Student: How does a nanobody hold on to a patch of greasy helical side chains with acidic loop residues at its edge? That is the problem this tetratricopeptide repeat protein from Bacteroidota poses.

The target sequence is: MSNRLDQLRALLADEPRDTFLRYAIALELKRLERTDEALADLEALVRDEPKHIATYYQLATMLTDAGRTKEAIEACEAGALQCIVVGDRKTRAELLGLKESLEEEQA

The starting nanobody is: QVQLVESGGGLVQPGGSLRLSCAASGFTVSDSYMTWVRQAPGKGPEWIAVIVDDKSYSRTDSTKGRFTISRDNAKNTLYLQMTSLKPEDTALYYCAKFDKYTIVLEYRGPGTQVTVSS

Folding the sequences together gives this model.
Amino acid sequence: MSNRLDQLRALLADEPRDTFLRYAIALELKRLERTDEALADLEALVRDEPKHIATYYQLATMLTDAGRTKEAIEACEAGALQCIVVGDRKTRAELLGLKESLEEEQA
Amino acid sequence: QVQLVESGGGLVQPGGSLRLSCAASGFTVSDSYMTWVRQAPGKGPEWIAVIVDDKSYSRTDSTKGRFTISRDNAKNTLYLQMTSLKPEDTALYYCAKFDKYTIVLEYRGPGTQVTVSS
């Protein structure tokens, strides 16, 4: 019997490395509490598709939840830079807000 | 204000065709991540077609390529073309805008009922 992960893969059967597929599958892995797999997929997606802004947001929030605060801050910074490149002002503000919150926790 | 209104459902014979429409207001469908979802009685929601940026995805095990998602940017309207309909396609069909970060449905319409029966 198919699960949600199989449904997502079926939707993208012809393009198994598609950015949307890889991102959605990582979030499904997160929902299934397969967090290490989800993180690894998102880290790879950042390397392969640096302009896919949503990846940075999810990576930063997951790293925060895992207590990996310095890495979360770095993901926010990298994502905020890419938001300038693609012109996404709203997401940049959200990433910088998260970064500032994380920095206050470490102070 | 975001609104989604589906139409085009109804009673159809097995083997028939329907085109569902989803008229959108309050946002631009061509700039958005959109999906068609169906829910049959006693089953969970099923994503059956997705359009993201320039790409559309409508091949699933359950539909086997019988459904095609498309949009008309001038009318700000999303479509689902359904062919070779079967009784198991009977469901409430709704369109939804989903969040690109969480892949969670942000807004959905009330849906249009599709009933496939002799």
């Amino acid at each position: 019997m198919s699960n949600r992960l199989d449904q997502l893969r079926a939707l993208l059967a012809d393009e198994p490395r598609d950015t949307f597929l890889r991102y959605a599958i990582a979030l499904e892995l997160k929902r299934l509490e397969r967090t290490d797999e989800a993180l690894a997929d998102l880290e790879a997606l950042v390397r392969d598709e640096p302009k896919h802004i949503a990846t940075y947001y999810q990576l930063a929030t997951m790293l925060t939840d895992a207590g990996r605060t310095k890495e979360a801050i770095e993901a926010c910074e990298a994502g905020a830079l890419q938001c300038i490149v693609v012109g996404d002002r709203k997401t940049r503000a959200e990433l910088l807000g998260l970064k500032e919150s994380l920095e206050e926790e470490q102070a | 204000q975001v609104q989604l209104v589906e139409s085009g459902g109804g009673l159809v014979q097995p083997g028939g065709s329907l085109r569902l429409s989803c008229a959108a207001s309050g946002f631009t469908v061509s700039d958005s991540y959109m999906t068609w979802v169906r829910q049959a009685p006693g089953k969970g929601p099923e994503w059956i077609a997705v359009i993201v940026d320039d790409k559309s995805y409508s091949r699933t095990d359950s539909t086997k390529g019988r459904f095609t998602i498309s949009r008309d940017n001038a009318k700000n309207t999303l479509y689902l073309q359904m062919t070779s309909l079967k009784p198991e396609d009977t469901a409430l069909y709704y369109c939804a805008k989903f969040d690109k970060y969480t892949i969670v449905l942000e807004y959905r319409g009330p849906g249009t009922q599709v009933t496939v029966s002799s």

Tutor: It has to cover nonpolar surface while leaving polar groups with partners or water. Every structure and outcome here is a computed prediction, untested by experiment. We number residues sequentially along each chain, without an antibody scheme, and compare each variant with the baseline, the best design so far.

Student: Binder Val52, in CDR2, rests against target Phe20. Does the V52L variant show enhanced predicted affinity over the baseline?

Tutor: No, diminished. It has no reliable bound arrangement, so I can only infer that the longer leucine crowds the ring. Valine stays.

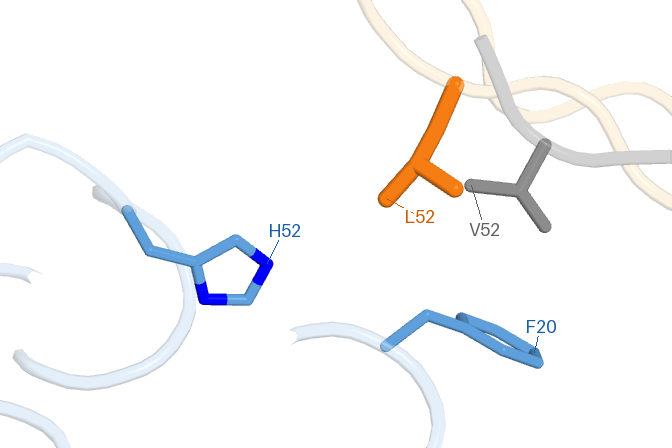
V52L beside target Phe20 and His52, with the old side chain gray, the new one orange and target residues blue. In every panel, a dashed line is a polar contact in that particular model; some don't hold up in repeat predictions, and the text doesn't count them.

Student: Binder Lys55 forms salt bridges with target Glu15 and Asp18. In CDR3, Tyr101 touches target Ala54 and Thr91, hydrogen-bonds to Thr91, and makes backbone hydrogen bonds with target Tyr23 and Gln58. Does K55Y with Y101Q weaken binding?

Tutor: Yes, it is predicted to, and the pose is uncertain. Losing either the positive charge or the ring at 101 could be responsible. Neither mutation is kept.

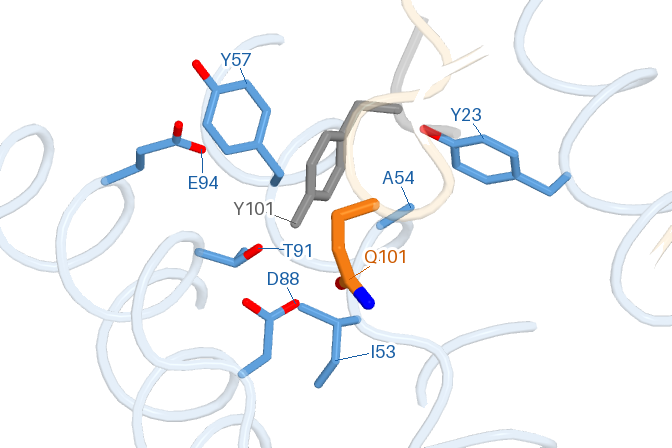
Y101Q, overlaid on the baseline pose near target Tyr23, Ala54 and Thr91.

Student: Binder Tyr57, in CDR2, lies against target Leu11, Leu12, Asp18 and Phe20, and hydrogen-bonds to Asp18. If the Y57W variant were made, would it lose grip?

Tutor: Yes, its grip is expected to loosen, and no clear pose emerges. Tryptophan may be too bulky, and it lacks tyrosine's hydroxyl.

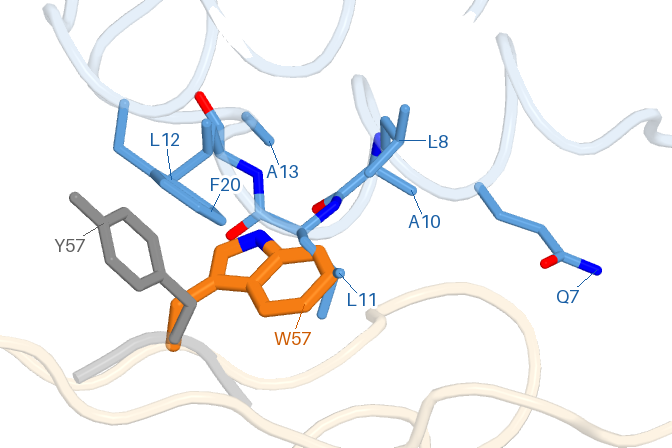
Y57W, overlaid on the baseline pose near target Leu11, Leu12 and Phe20.

Student: Binder Arg59 only grazes target Ala10 and Leu11, while Ile103 in CDR3 sits against target Phe20, Tyr23, Ala24 and Leu27. Does R59Y with I103V enhance predicted affinity?

Tutor: No, it diminishes it, leaving the placement unsettled. Valine may fill that hydrophobic patch less fully, but its effect cannot be separated from the loss of arginine.

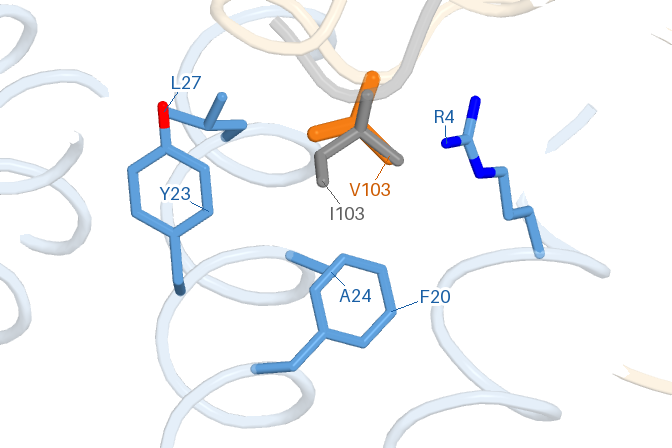
I103V with target Phe20, Tyr23, Ala24 and Leu27.

Student: Back at binder Tyr57, which bonds to target Asp18, does Y57K weaken binding?

Tutor: Yes, modelled binding weakens, with no dependable pose. Lysine could in principle pair with aspartate, but a flexible, charged chain probably substitutes poorly for a ring among nonpolar neighbours.

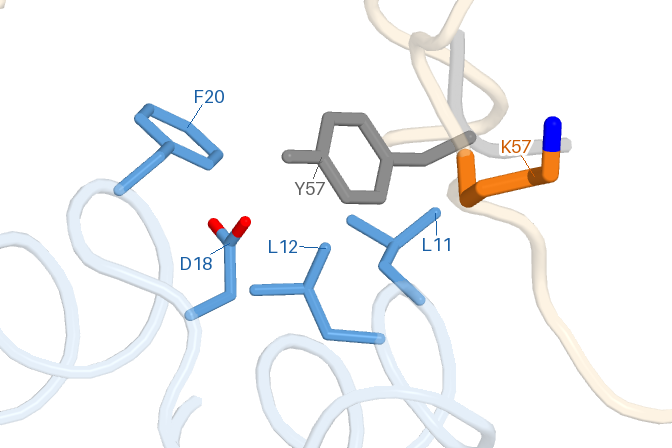
Y57K, overlaid on the baseline pose near target Leu11, Leu12, Asp18 and Phe20.

Student: Y57I puts a nonpolar side chain where that tyrosine meets the target's leucines and Phe20. Would this variant lose grip?

Tutor: Yes, its predicted grip loosens, and its contacts cannot be assigned. Hydrophobicity alone seems insufficient, since isoleucine has neither tyrosine's reach nor its hydroxyl.

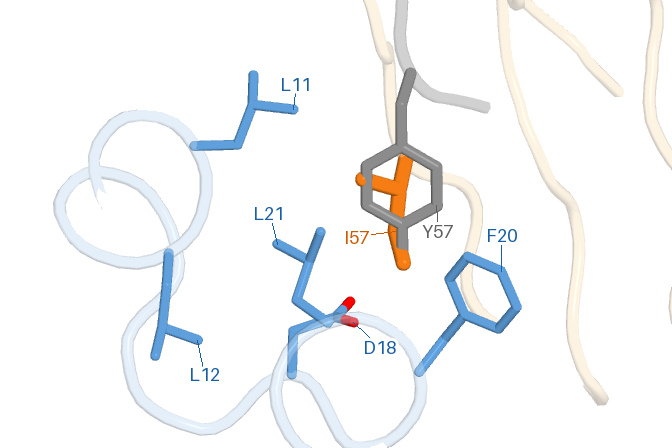
Y57I among target Leu11, Leu12, Asp18, Phe20 and Leu21.

Student: Y101H changes the binder ring lying against target Ala54 and Thr91. Is computed affinity enhanced?

Tutor: No, diminished, and the binding arrangement is unclear. Histidine is smaller and more polar, which may make it a poorer packing partner here.

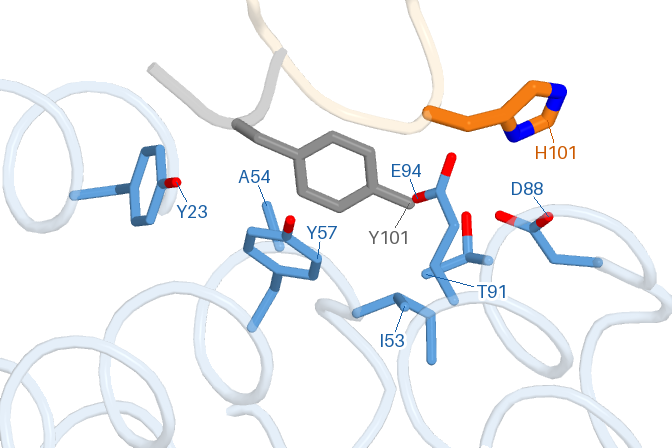
Y101H, overlaid on the baseline pose near target Tyr23, Ala54 and Thr91.

Student: R59D reverses the charge of the CDR2 arginine that brushes target Ala10 and Leu11. Does it weaken binding?

Tutor: Yes, in the prediction, which yields no trustworthy pose. Those faint contacts don't explain it, though a negative charge may be unwelcome near the target's acidic loop.

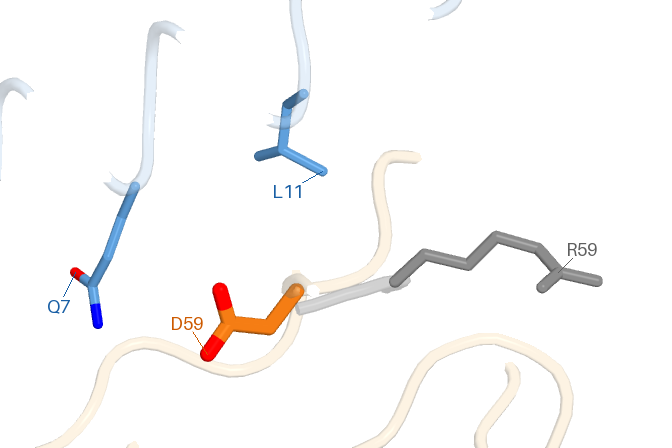
R59D beside target Gln7 and Leu11.

Student: Y101G removes the binder side chain touching target Ala54 and Thr91. Would the nanobody lose grip?

Tutor: Yes, a looser grip is expected, without a settled pose. Glycine can still make backbone hydrogen bonds, but it offers little packing and may leave CDR3 too flexible.

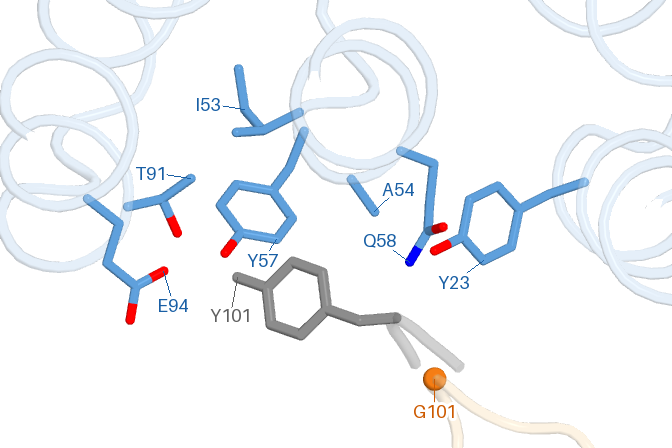
Y101G with target Tyr23, Ala54, Gln58 and Thr91.

Student: R59W replaces the arginine skimming target Leu11, and I103E replaces the isoleucine against target Phe20, Tyr23, Ala24 and Leu27. Does the pair enhance predicted affinity?

Tutor: No, it is diminished, and the complex is poorly defined. Burying glutamate on a nonpolar patch is probably costly, although the tryptophan could also contribute.

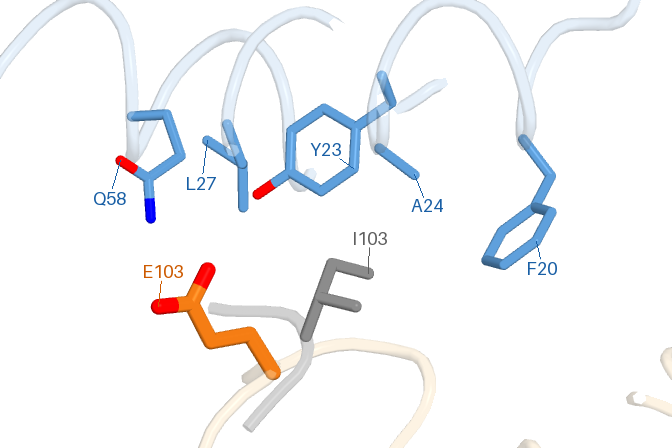
I103E, overlaid on the baseline pose near target Phe20, Tyr23, Ala24 and Leu27.

Student: Binder Val50 touches target Phe20, and binder Lys55 pairs with target Glu15 and Asp18. Does V50L with K55N weaken binding?

Tutor: Yes, it is computed to, with no convincing placement. Asparagine cannot form salt bridges, and leucine may crowd Phe20, so either could be at fault. The starting design remains the baseline.

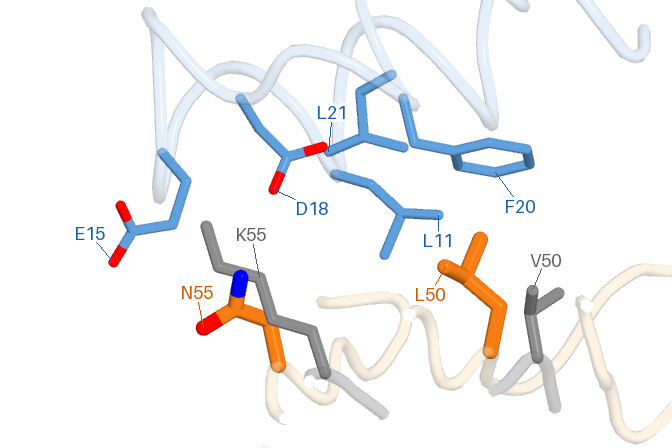
V50L and K55N with target Glu15, Asp18 and Phe20.

Student: Y101I puts a branched hydrocarbon in place of the tyrosine that touches target Ala54 and bonds to Thr91. Would this variant lose grip?

Tutor: No, its grip is predicted to tighten, and it becomes the baseline. Ile101 keeps the backbone hydrogen bonds with target Tyr23 and Gln58 and the contact with Ala54. It gives up Thr91 and meets the target's own Tyr57. A compact, nonpolar side chain seems to suit this spot better than tyrosine, histidine or glycine does.

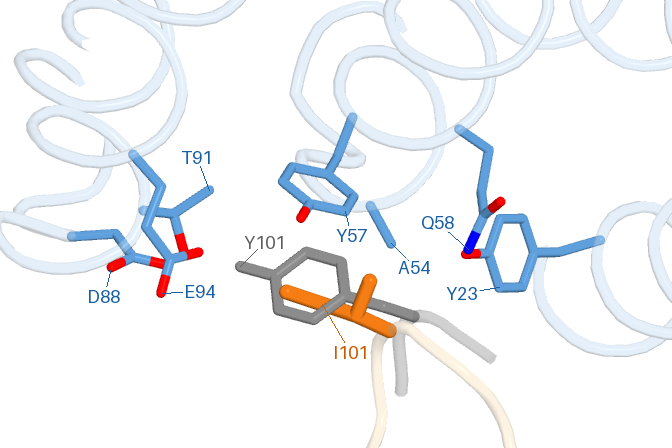
Y101I among target Tyr23, Ala54, Tyr57, Gln58 and Thr91.

Student: In this baseline, binder Arg59 hydrogen-bonds to target Asn3. Does the R59K variant show enhanced affinity?

Tutor: No, predicted affinity is diminished. Lysine only brushes target Leu11 and Asp14, and binder Ile101 loses its contact with target Ala54. Positive charge alone apparently cannot replace arginine, whose hydrogen bonding may help seat the nanobody.

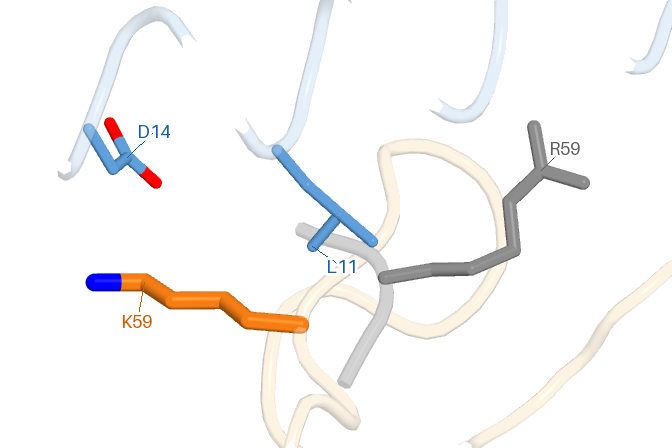
R59K near target Leu11 and Asp14, with the baseline overlaid on the variant's pose.

Student: Binder Tyr57 now lies against target Asp18, Phe20 and Leu21, still hydrogen-bonded to Asp18. Does Y57F weaken binding?

Tutor: Yes, the predicted loss is large, and no reliable pose remains. Only the hydroxyl is removed, which points to its bond with Asp18 as important. That also fits the results for tryptophan, lysine and isoleucine.

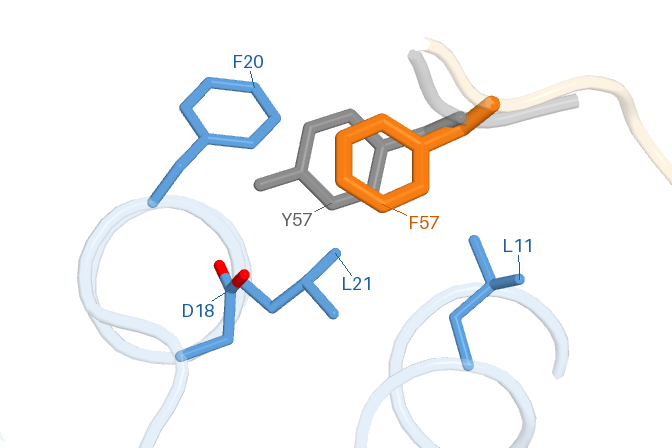
Y57F, overlaid on the baseline pose near target Asp18, Phe20 and Leu21.

Student: Binder Phe98, in CDR3, leans on target Phe20. Would the F98G variant lose grip?

Tutor: Yes, its modelled grip loosens, so the baseline stands. Gly98 makes no lasting contact with the target. Removing the whole side chain may leave a gap or slacken the base of the loop.

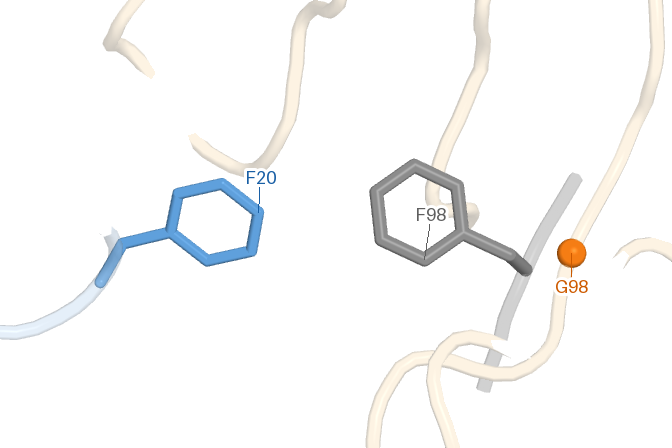
F98G beside target Phe20.

Student: Binder Ile103 currently touches target Tyr23, Ala24 and Leu27. Does the I103L variant show enhanced affinity?

Tutor: Yes, greatly enhanced in the prediction, and it joins Y101I in the baseline. Leu103 keeps those neighbours and also reaches target Phe20. Leucine and isoleucine are isomers, so the gain probably comes from shape: branching farther from the backbone may fit this helical surface better.

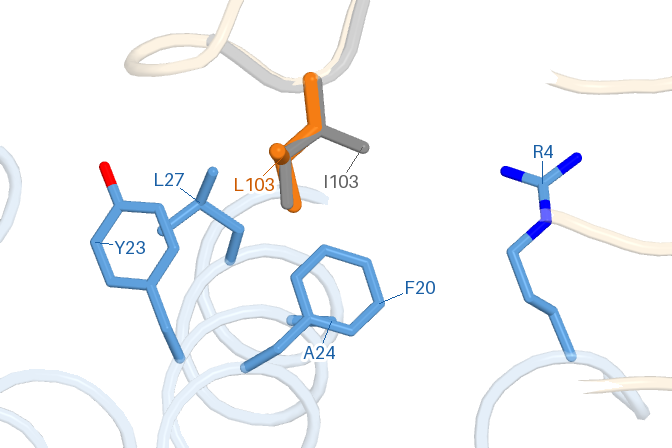
I103L against target Phe20, Tyr23, Ala24 and Leu27.

Student: Binder Phe98 still meets target Phe20, while binder Val104 has no consistent target contact. Does F98L with V104E weaken binding?

Tutor: No, it strengthens predicted binding, and both mutations are kept. Neither new residue touches the target consistently, so contacts don't explain the gain, and neither mutation can take sole credit. Leucine might support the loop in a way glycine cannot, while glutamate might suit an exposed position.

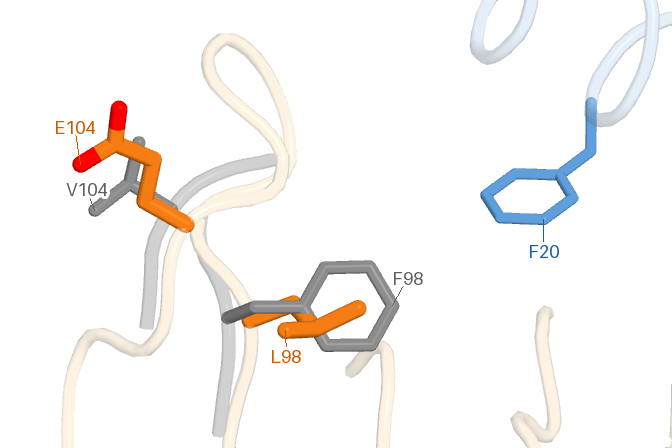
F98L and V104E with target Phe20.

Student: Which design ranks best overall?

Tutor: The one carrying F98L, Y101I, I103L and V104E. It is predicted to bind far better than the start, and its interface is modelled with confidence.

Its sequence is: QVQLVESGGGLVQPGGSLRLSCAASGFTVSDSYMTWVRQAPGKGPEWIAVIVDDKSYSRTDSTKGRFTISRDNAKNTLYLQMTSLKPEDTALYYCAKLDKITLELEYRGPGTQVTVSS

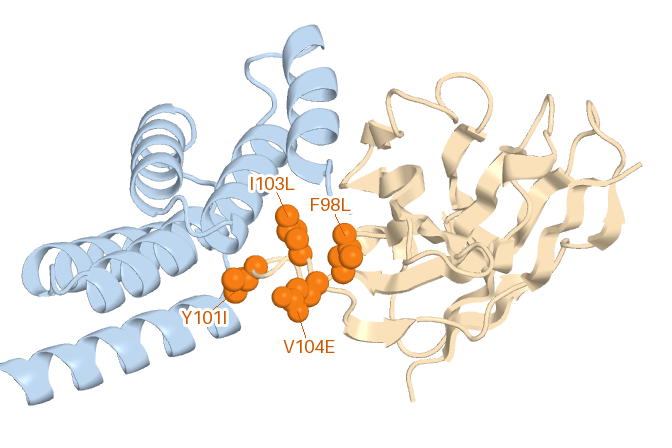
The final complex, with the target pale blue, the binder pale orange and the side chains changed by F98L, Y101I, I103L and V104E as orange spheres.

Student: So what does this target want from a binder?

Tutor: The predictions favor a nonpolar cradle around target Phe20, formed by binder Tyr33, Val50, Val52, Tyr57 and Leu103. At the acidic edge, they favor binder Lys55 pairing with target Glu15 and Asp18, though no variant changes that lysine alone. Binder Tyr57 serves both regions, packing with its ring and offering its hydroxyl to Asp18.

In CDR3, they favor well-shaped aliphatic side chains: leucine at 103 across target Phe20, Tyr23, Ala24 and Leu27, and isoleucine at 101 against target Ala54 and Tyr57, with backbone hydrogen bonds to Tyr23 and Gln58. They also favor keeping binder Arg59 and taking Leu98 and Glu104 together.

They argue against enlarging binder Val52 to leucine, placing glycine at 98 or 101, and using histidine at 101. Valine or glutamate at 103 also looks unpromising, although that evidence comes from paired mutations. Most consistently, they argue against replacing binder Tyr57, even with phenylalanine.